# Recognizing a methionine-rich helical surface on a sigma factor

A surface that mixes oily and charged groups asks a binder to cover the hydrocarbon without stranding the charges beside it. This site, on a sigma-70 family RNA polymerase sigma factor from Bacillota, places flexible methionines and aromatic rings between acidic patches. The structures and binding effects described here are all computed, and only experiment could confirm them.

Target sequence: MSLGSCSRTSAGKATHKTGATYMLWMYMAMLETAEQKDKIAYIYENYAGMMYHVAIGVVGEHYLAEDAVHETFLRLIRIIDEVEIDDAKKLKRFLVLLTHSKAVDAVRKLNKMKPTSDDELANHPTTENGPEDVALNAIAF

Starting 69-residue minibinder: MSRLLEYLISLFEYVKENPDFSEERLERVARRIYRFFRRHGHSPEDEKVFEELMRLFRELIAERRAAAQ

This is the structural model for those sequences.
Amino acid sequence: MSLGSCSRTSAGKATHKTGATYMLWMYMAMLETAEQKDKIAYIYENYAGMMYHVAIGVVGEHYLAEDAVHETFLRLIRIIDEVEIDDAKKLKRFLVLLTHSKAVDAVRKLNKMKPTSDDELANHPTTENGPEDVALNAIAF
Amino acid sequence: MSRLLEYLISLFEYVKENPDFSEERLERVARRIYRFFRRHGHSPEDEKVFEELMRLFRELIAERRAAAQ
């Protein structure tokens, strides 16, 4: 039925792909309106791979990268009404920043350091400097 | 334990720490998660973990209901 369905022999280890399908369903289950669900699905389907790439570059380990992407989606759910998807470059820059932040948090937790700055990360970055951080865009991931 | 259940536990912890999830919203979330899990075959061990997770959801819902009264 769907592209990349896990029952195909081409991916004998497709269990990770099946897990990714479950995650979108669960994120949608956390939301209330069709508009919110459509938005999170759009972000997941078009950007989750890029977000994983950003995360693995920071944490260097598959499961920590998946966890960072997961935490990013939990944050997106909290602020979903404030996230705008019309400008693809602005959206990508925002998602890179947010994913990087969550990946750094994961490394801090692994190093047994207390993340005293976690309270700062609980604020939604879209009003502060997330999508408006043009200098971060210039780095280009 | 499967990665799905690890993430469901993470979702539970998220809603427990987030008071914006009212009793009614939690009921909808729990119902959606229950339906989704039941549509897929799982090991007996995963079923036991999932049943415990749903019990925790019900306890949280009851706690929020009592707090709203």

Binder helix 1 lies against target M23, M26, M30 and H70, while helix 2 presents three arginines to target E32. Target residues are always labelled as such; all others are the binder's. Each variant is made from the best design so far, the incumbent, and its mutations carry forward only if it takes that place.

## The aromatic contacts and the arginines of helix 2

Relative to the starting design, S10V/F36L is predicted to bind far worse. In helix 1, valine still touches target H70 but lacks the hydroxyl that hydrogen-bonded to it. In helix 2, leucine keeps target Y22 but loses target W25. The binder shifts and sheds backbone hydrogen bonds to target L74 and A29.

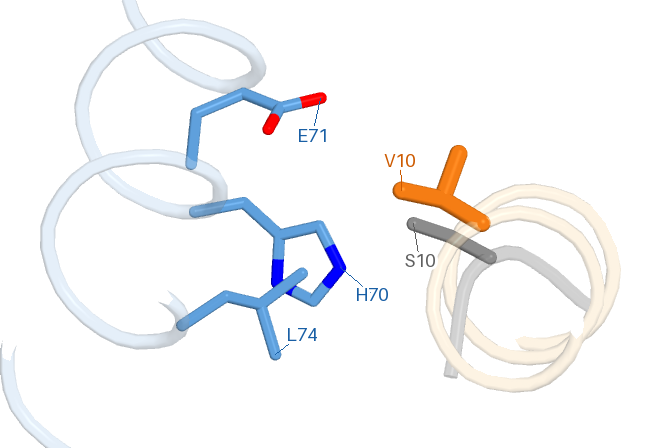
S10V is shown near target H70, E71 and L74, with the old side chain gray, the new one orange and target residues blue. Here and below, any dashes link polar atoms that lie close in one sampled model; the text follows the consensus of the predictions, so the two can differ.

With Y7P/F36Q in place, the binder is expected to bind far worse. Both mutations remove packed rings, Y7 from target M23, M26 and H70, and F36 from target Y22 and W25. No reliable bound arrangement emerges. Proline, lacking a backbone NH, may also disrupt helix 1.

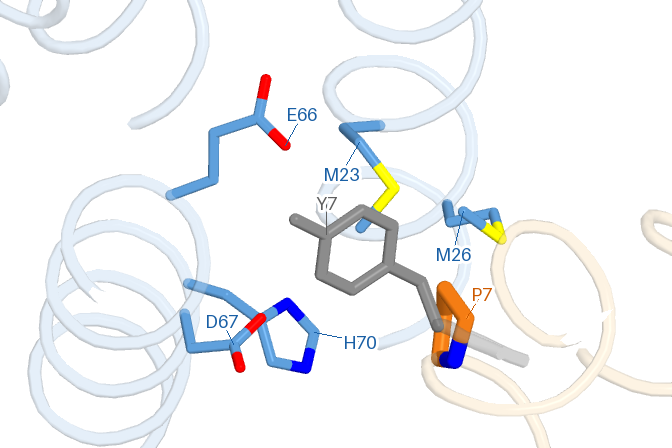
Y7P is overlaid on the incumbent's pose near target M23, M26 and H70.

Predicted binding strength for R25M/R28K is much lower than for the incumbent. Both arginines formed salt bridges with target E32. Methionine is neutral and lysine has fewer hydrogen-bond donors, which may weaken that pairing, although the new contacts are uncertain.

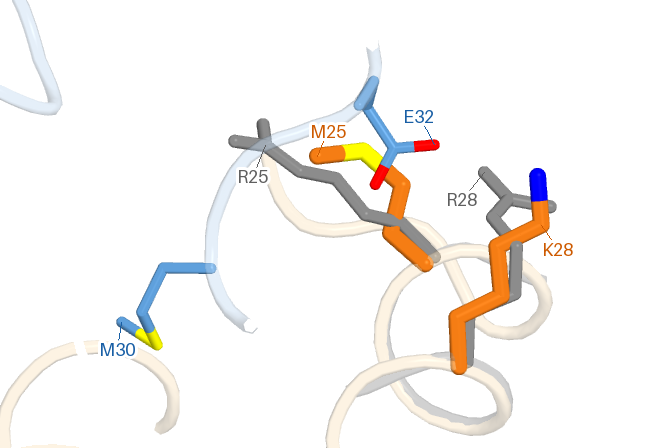
R25M/R28K is overlaid on the incumbent's pose beside target M30 and E32.

The computed outcome of Y7P/F12Y/R32A is a large loss of binding. Proline again enters helix 1, and alanine cannot replace R32's salt bridge to target E32 or its hydrogen bonds to the backbone of target A29 and L31. F12 had no persistent contact. The variant cannot be placed reliably.

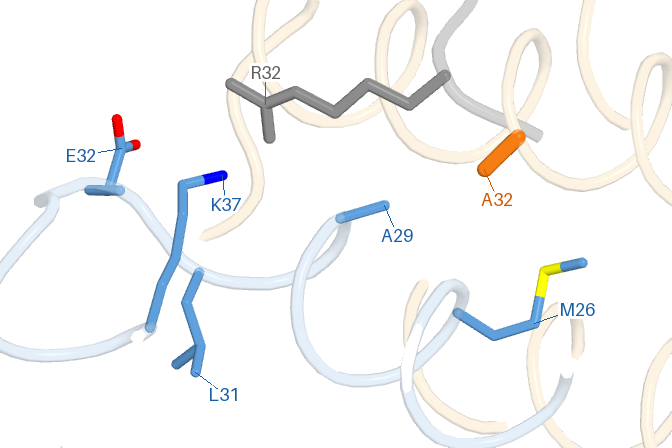
R32A is shown with target A29, L31 and E32.

The binder with F21Y/R32K/F36Q is expected to bind far less avidly than the incumbent. The mutations alter loop residue F21 on target M30, R32's polar network and F36's aromatic packing all at once. With the bound geometry unresolved, none can be singled out.

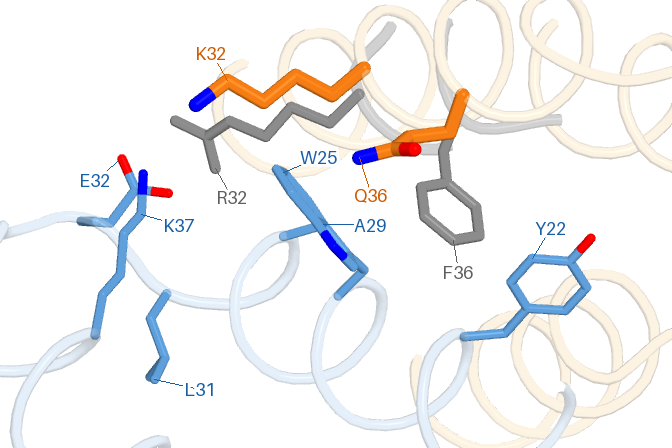
R32K/F36Q is overlaid on the incumbent's pose near target Y22, W25, A29 and E32.

L8F/R25Y/R32K, compared with the incumbent, is predicted to reduce affinity sharply. A bulkier ring replaces the helix 1 leucine on target M26, and two arginines facing target E32 disappear. Crowding or weaker charge pairing could be responsible, but no dependable structure distinguishes them.

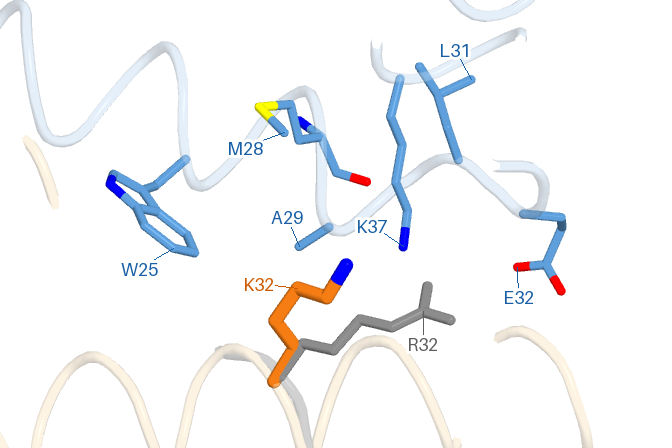
R32K is overlaid on the incumbent's pose near target A29, L31 and E32.

Relative to the incumbent, R25M/H42L is modelled to bind far worse, and its placement is uncertain. Loop residue H42 had no lasting contact, so suspicion falls on losing R25, which both paired with target E32 and hydrogen-bonded to the backbone of target M30.

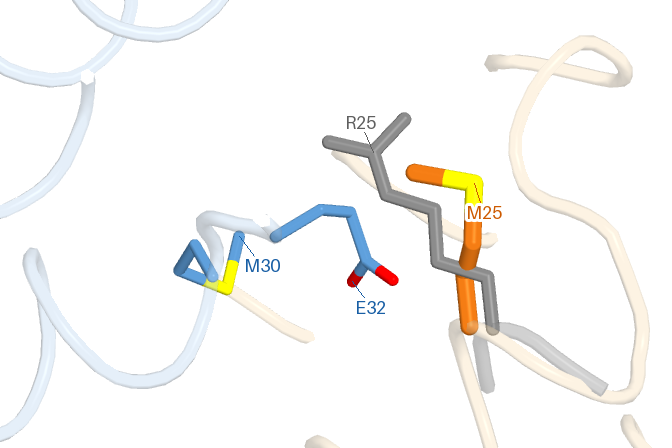
R25M is overlaid on the incumbent's pose beside target M30 and E32.

With R25K/H40S in place, predicted binding is worse. Lysine still rests on target E32 but makes neither of R25's polar bonds, suggesting that positive charge alone is insufficient. Loop residue S40 only grazes target Y22. R32's salt bridge and Y14's hydrogen bond to target L74 also disappear.

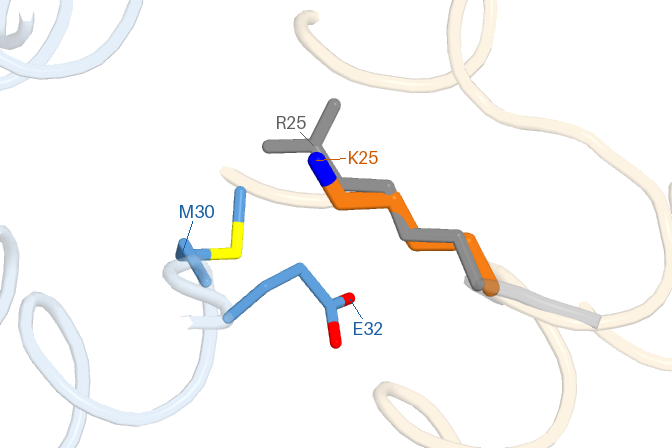
R25K is shown with target M30 and E32.

## The loops and helix 1

Computed binding strength for F21K/H40V is far below the incumbent's. Lysine puts a charge where phenylalanine covered target M30, plausibly a poor match for that nonpolar side chain. H40 had no regular contact to lose, and the new geometry is unresolved.

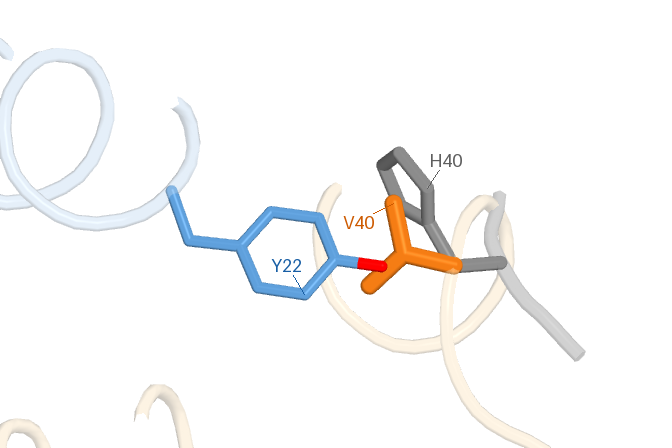
H40V is overlaid on the incumbent's pose near target Y22.

The predicted outcome of R3F/L4Y is a large loss of binding. At the start of helix 1, R3 lay on target Y63 and bridged to target E66 and D67, while L4 touched target Y22. No clear pose emerges, but neither new ring can balance those acids.

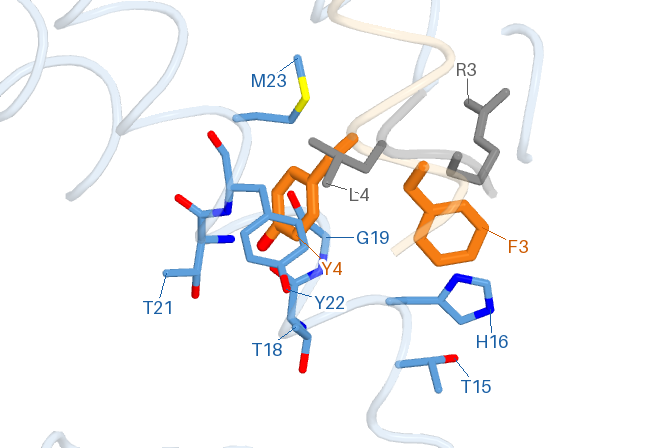
R3F/L4Y is overlaid on the incumbent's pose near target T21, Y22 and M23.

The binder with L8H/L11I/R25Y is expected to bind much less avidly than the incumbent. A polar histidine replaces L8 on target M26, L11 changes shape over target M26 and M30, and R25's salt bridge becomes impossible. The bound structure is too uncertain to apportion the loss.

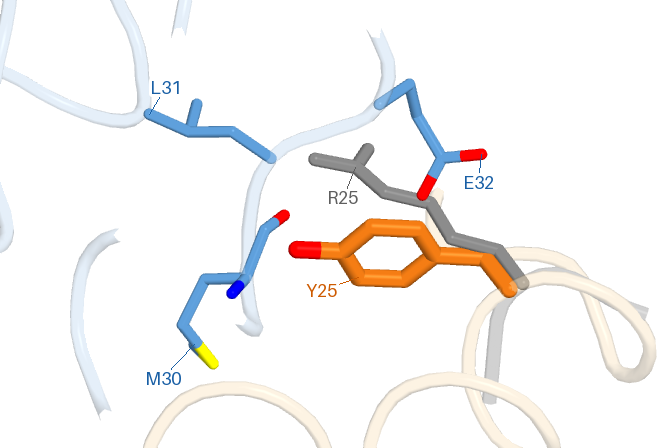
R25Y is overlaid on the incumbent's pose near target M30, L31 and E32.

L11I/F21Y, compared with the incumbent, is predicted to enhance affinity, and it becomes the new incumbent. Isoleucine keeps target M26 and M30 covered, while the tyrosine hydroxyl adds a hydrogen bond to the backbone of target M30. That may outweigh losing Y14's bond to target L74 and V15's contact with target M30. Both mutations appeared earlier in losing variants, where their companions may have been the problem.

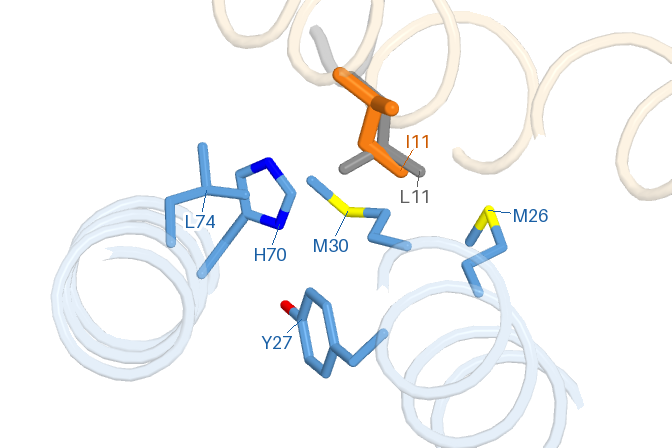
L11I is shown among target M26, M30, H70 and L74.

## The face along target H70 and its flanks

Relative to the new incumbent, Y7H/I11A is predicted to bind far worse. Y7 lay on target M23 and H70, and I11 on target M26 and M30. Smaller side chains probably leave this patch underfilled, though no trustworthy pose confirms it.

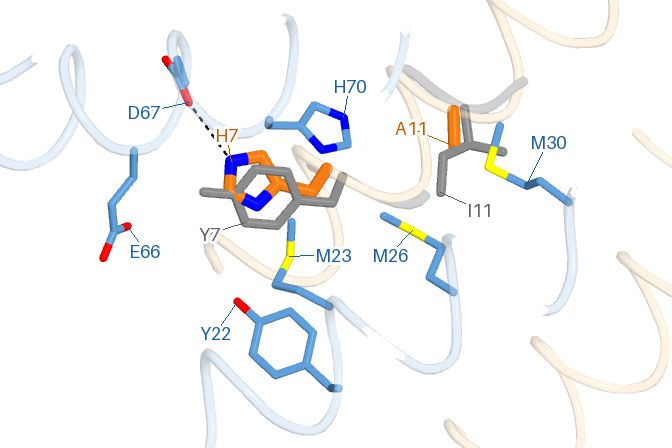
Y7H/I11A is shown with target M23, M26, M30 and H70.

With Y7R/R28E/R32K in place, the binder is expected to bind far worse. R7 keeps the tyrosine's packing partners and gains a salt bridge to target E66. However, E28 abandons target E32, as charge reversal would suggest, and K32 loses the backbone hydrogen bond to target A29. The binder shifts, bringing E6 near the like-charged target D67 and losing contacts with target Y22 and W25.

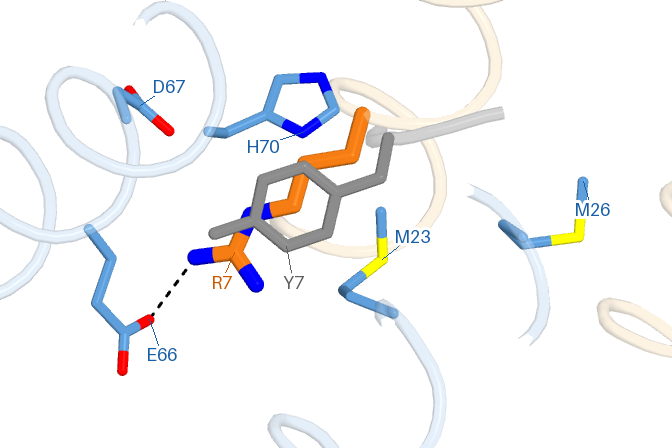
Y7R is shown with target M23, E66, D67 and H70.

Predicted binding strength for Y7F/R28F/V29F is much lower than for the incumbent. Position 7 loses its hydroxyl, R28's salt bridge to target E32 is forfeited, and a large ring replaces V29, which only brushed target A29 and M30. Helix 2 may become crowded, but its position is unresolved.

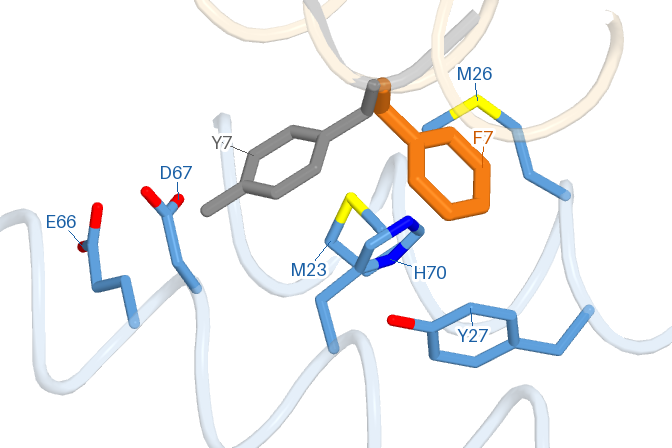
Y7F is overlaid on the incumbent's pose near target M23, D67 and H70.

The computed outcome of N18W/Y21M/R25L is a large loss of binding. Loop residue N18 scarcely reached target R78, whereas Y21 and R25 both hydrogen-bonded to the backbone of target M30. Their nonpolar replacements cannot supply those bonds or neutralize target E32, which may explain why no convincing complex appears.

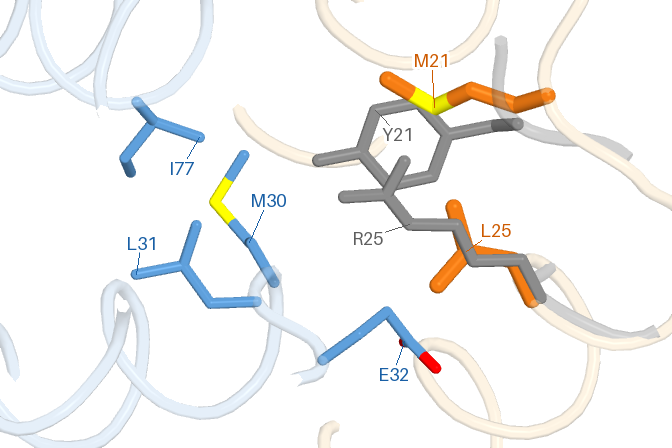
Y21M/R25L is overlaid on the incumbent's pose near target M30, L31 and E32.

The binder with S10K/Y14F/R32W is expected to bind less avidly than the incumbent. K10 trades a hydrogen bond to target H70 for salt bridges to target D67 and E71. F14 gives up a backbone bond to target R78 but reaches target I77, and W32 touches target A29 without hydrogen-bonding to it. These mixed changes do not clearly explain the loss.

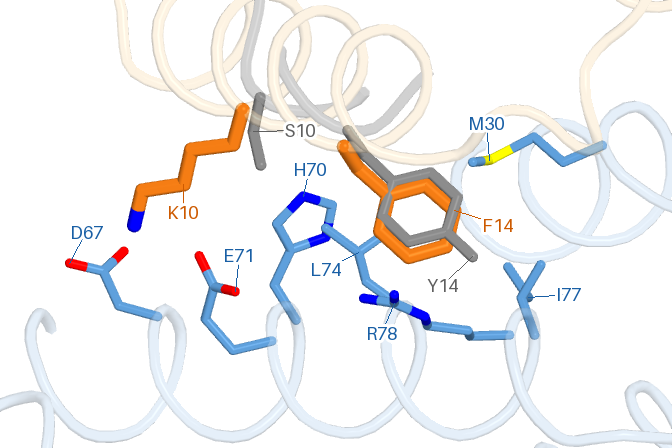
S10K/Y14F is shown with target D67, H70, E71, I77 and R78.

Y14F/I33A, compared with the incumbent, is predicted to enhance affinity, and both mutations carry forward. F14 again exchanges its hydrogen bond for broader packing, across target M30, L74, I77 and R78. In helix 2, A33 meets target M26, where isoleucine had no steady contact. I11 also gains target H70 and F36 gains target M23, suggesting that the two trims let the helices settle closer.

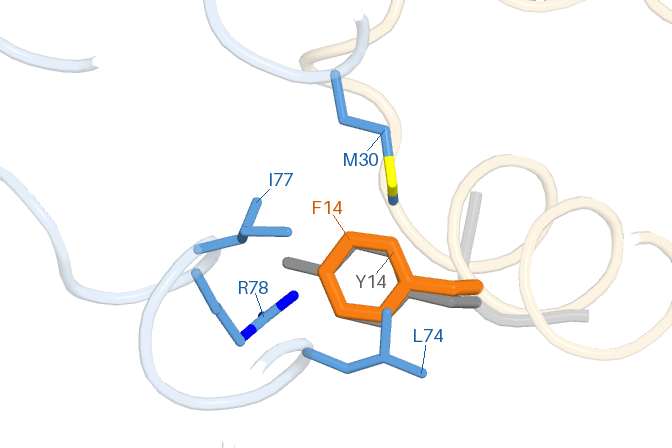
Y14F is shown with target M30, L74, I77 and R78.

Relative to that incumbent, Y7R/R28V/F36Q is predicted to bind better and replaces it. R7 retains contact with target M23 and H70, turns a hydrogen bond with target D67 into a salt bridge, and bonds to the backbone of target E66. R28 now only grazed target E32, so valine, brushing target A29, probably sacrifices little. Q36 trades aromatic packing for contact with target M26 and a backbone hydrogen bond to target Y22, while R32 loses one to target W25. The earlier losses involving Y7R or F36Q thus appear to depend on context.

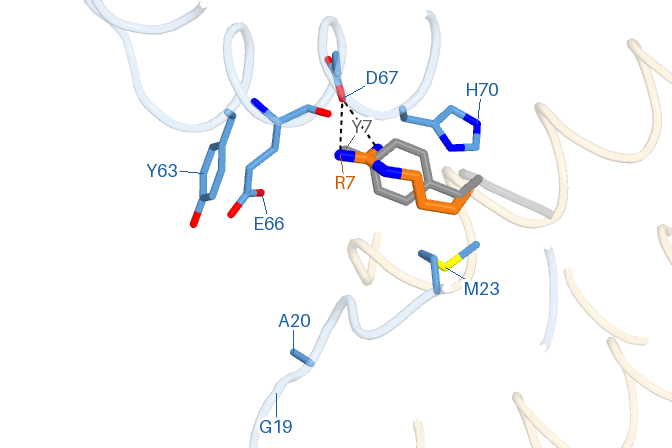
Y7R is shown with target M23, E66, D67 and H70.

## The assembled interface

The best design carries Y7R/L11I/Y14F/F21Y/R28V/I33A/F36Q. It is predicted to bind far better than the start, with a confidently modelled interface.

Final sequence: MSRLLERLISIFEFVKENPDYSEERLEVVARRAYRQFRRHGHSPEDEKVFEELMRLFRELIAERRAAAQ

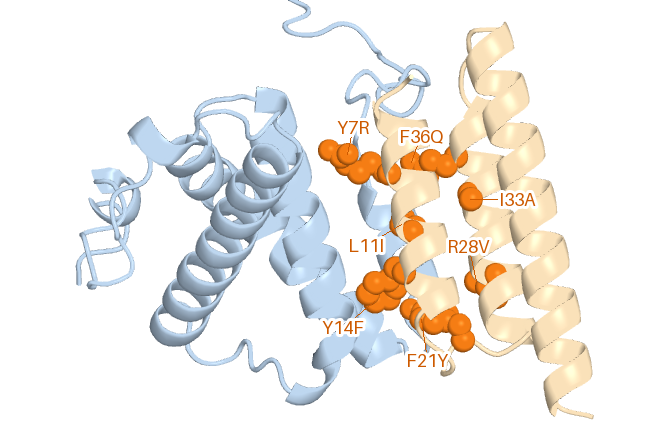
The final complex shows the target in pale blue and the binder in pale orange, with mutated side chains as orange spheres.

The predictions favor a closely fitted nonpolar center: L8, I11, V29 and a small A33 over target M26 and M30, with F14 extending to target L74 and I77. Around it they favor hydrogen-bonding side chains, with S10 reaching target H70, Y21 the backbone of target M30, and Q36 that of target Y22. The acidic edges suit arginine, at positions 3 and 7 for target E66 and D67, and at 25 for target E32.

Every variant replacing R25 loses predicted affinity, even with lysine there. Proline in helix 1, alanine at 11, lysine at 21 and an acid facing target E32 also look best avoided. Because every variant combines mutations, these preferences for individual positions remain inferences.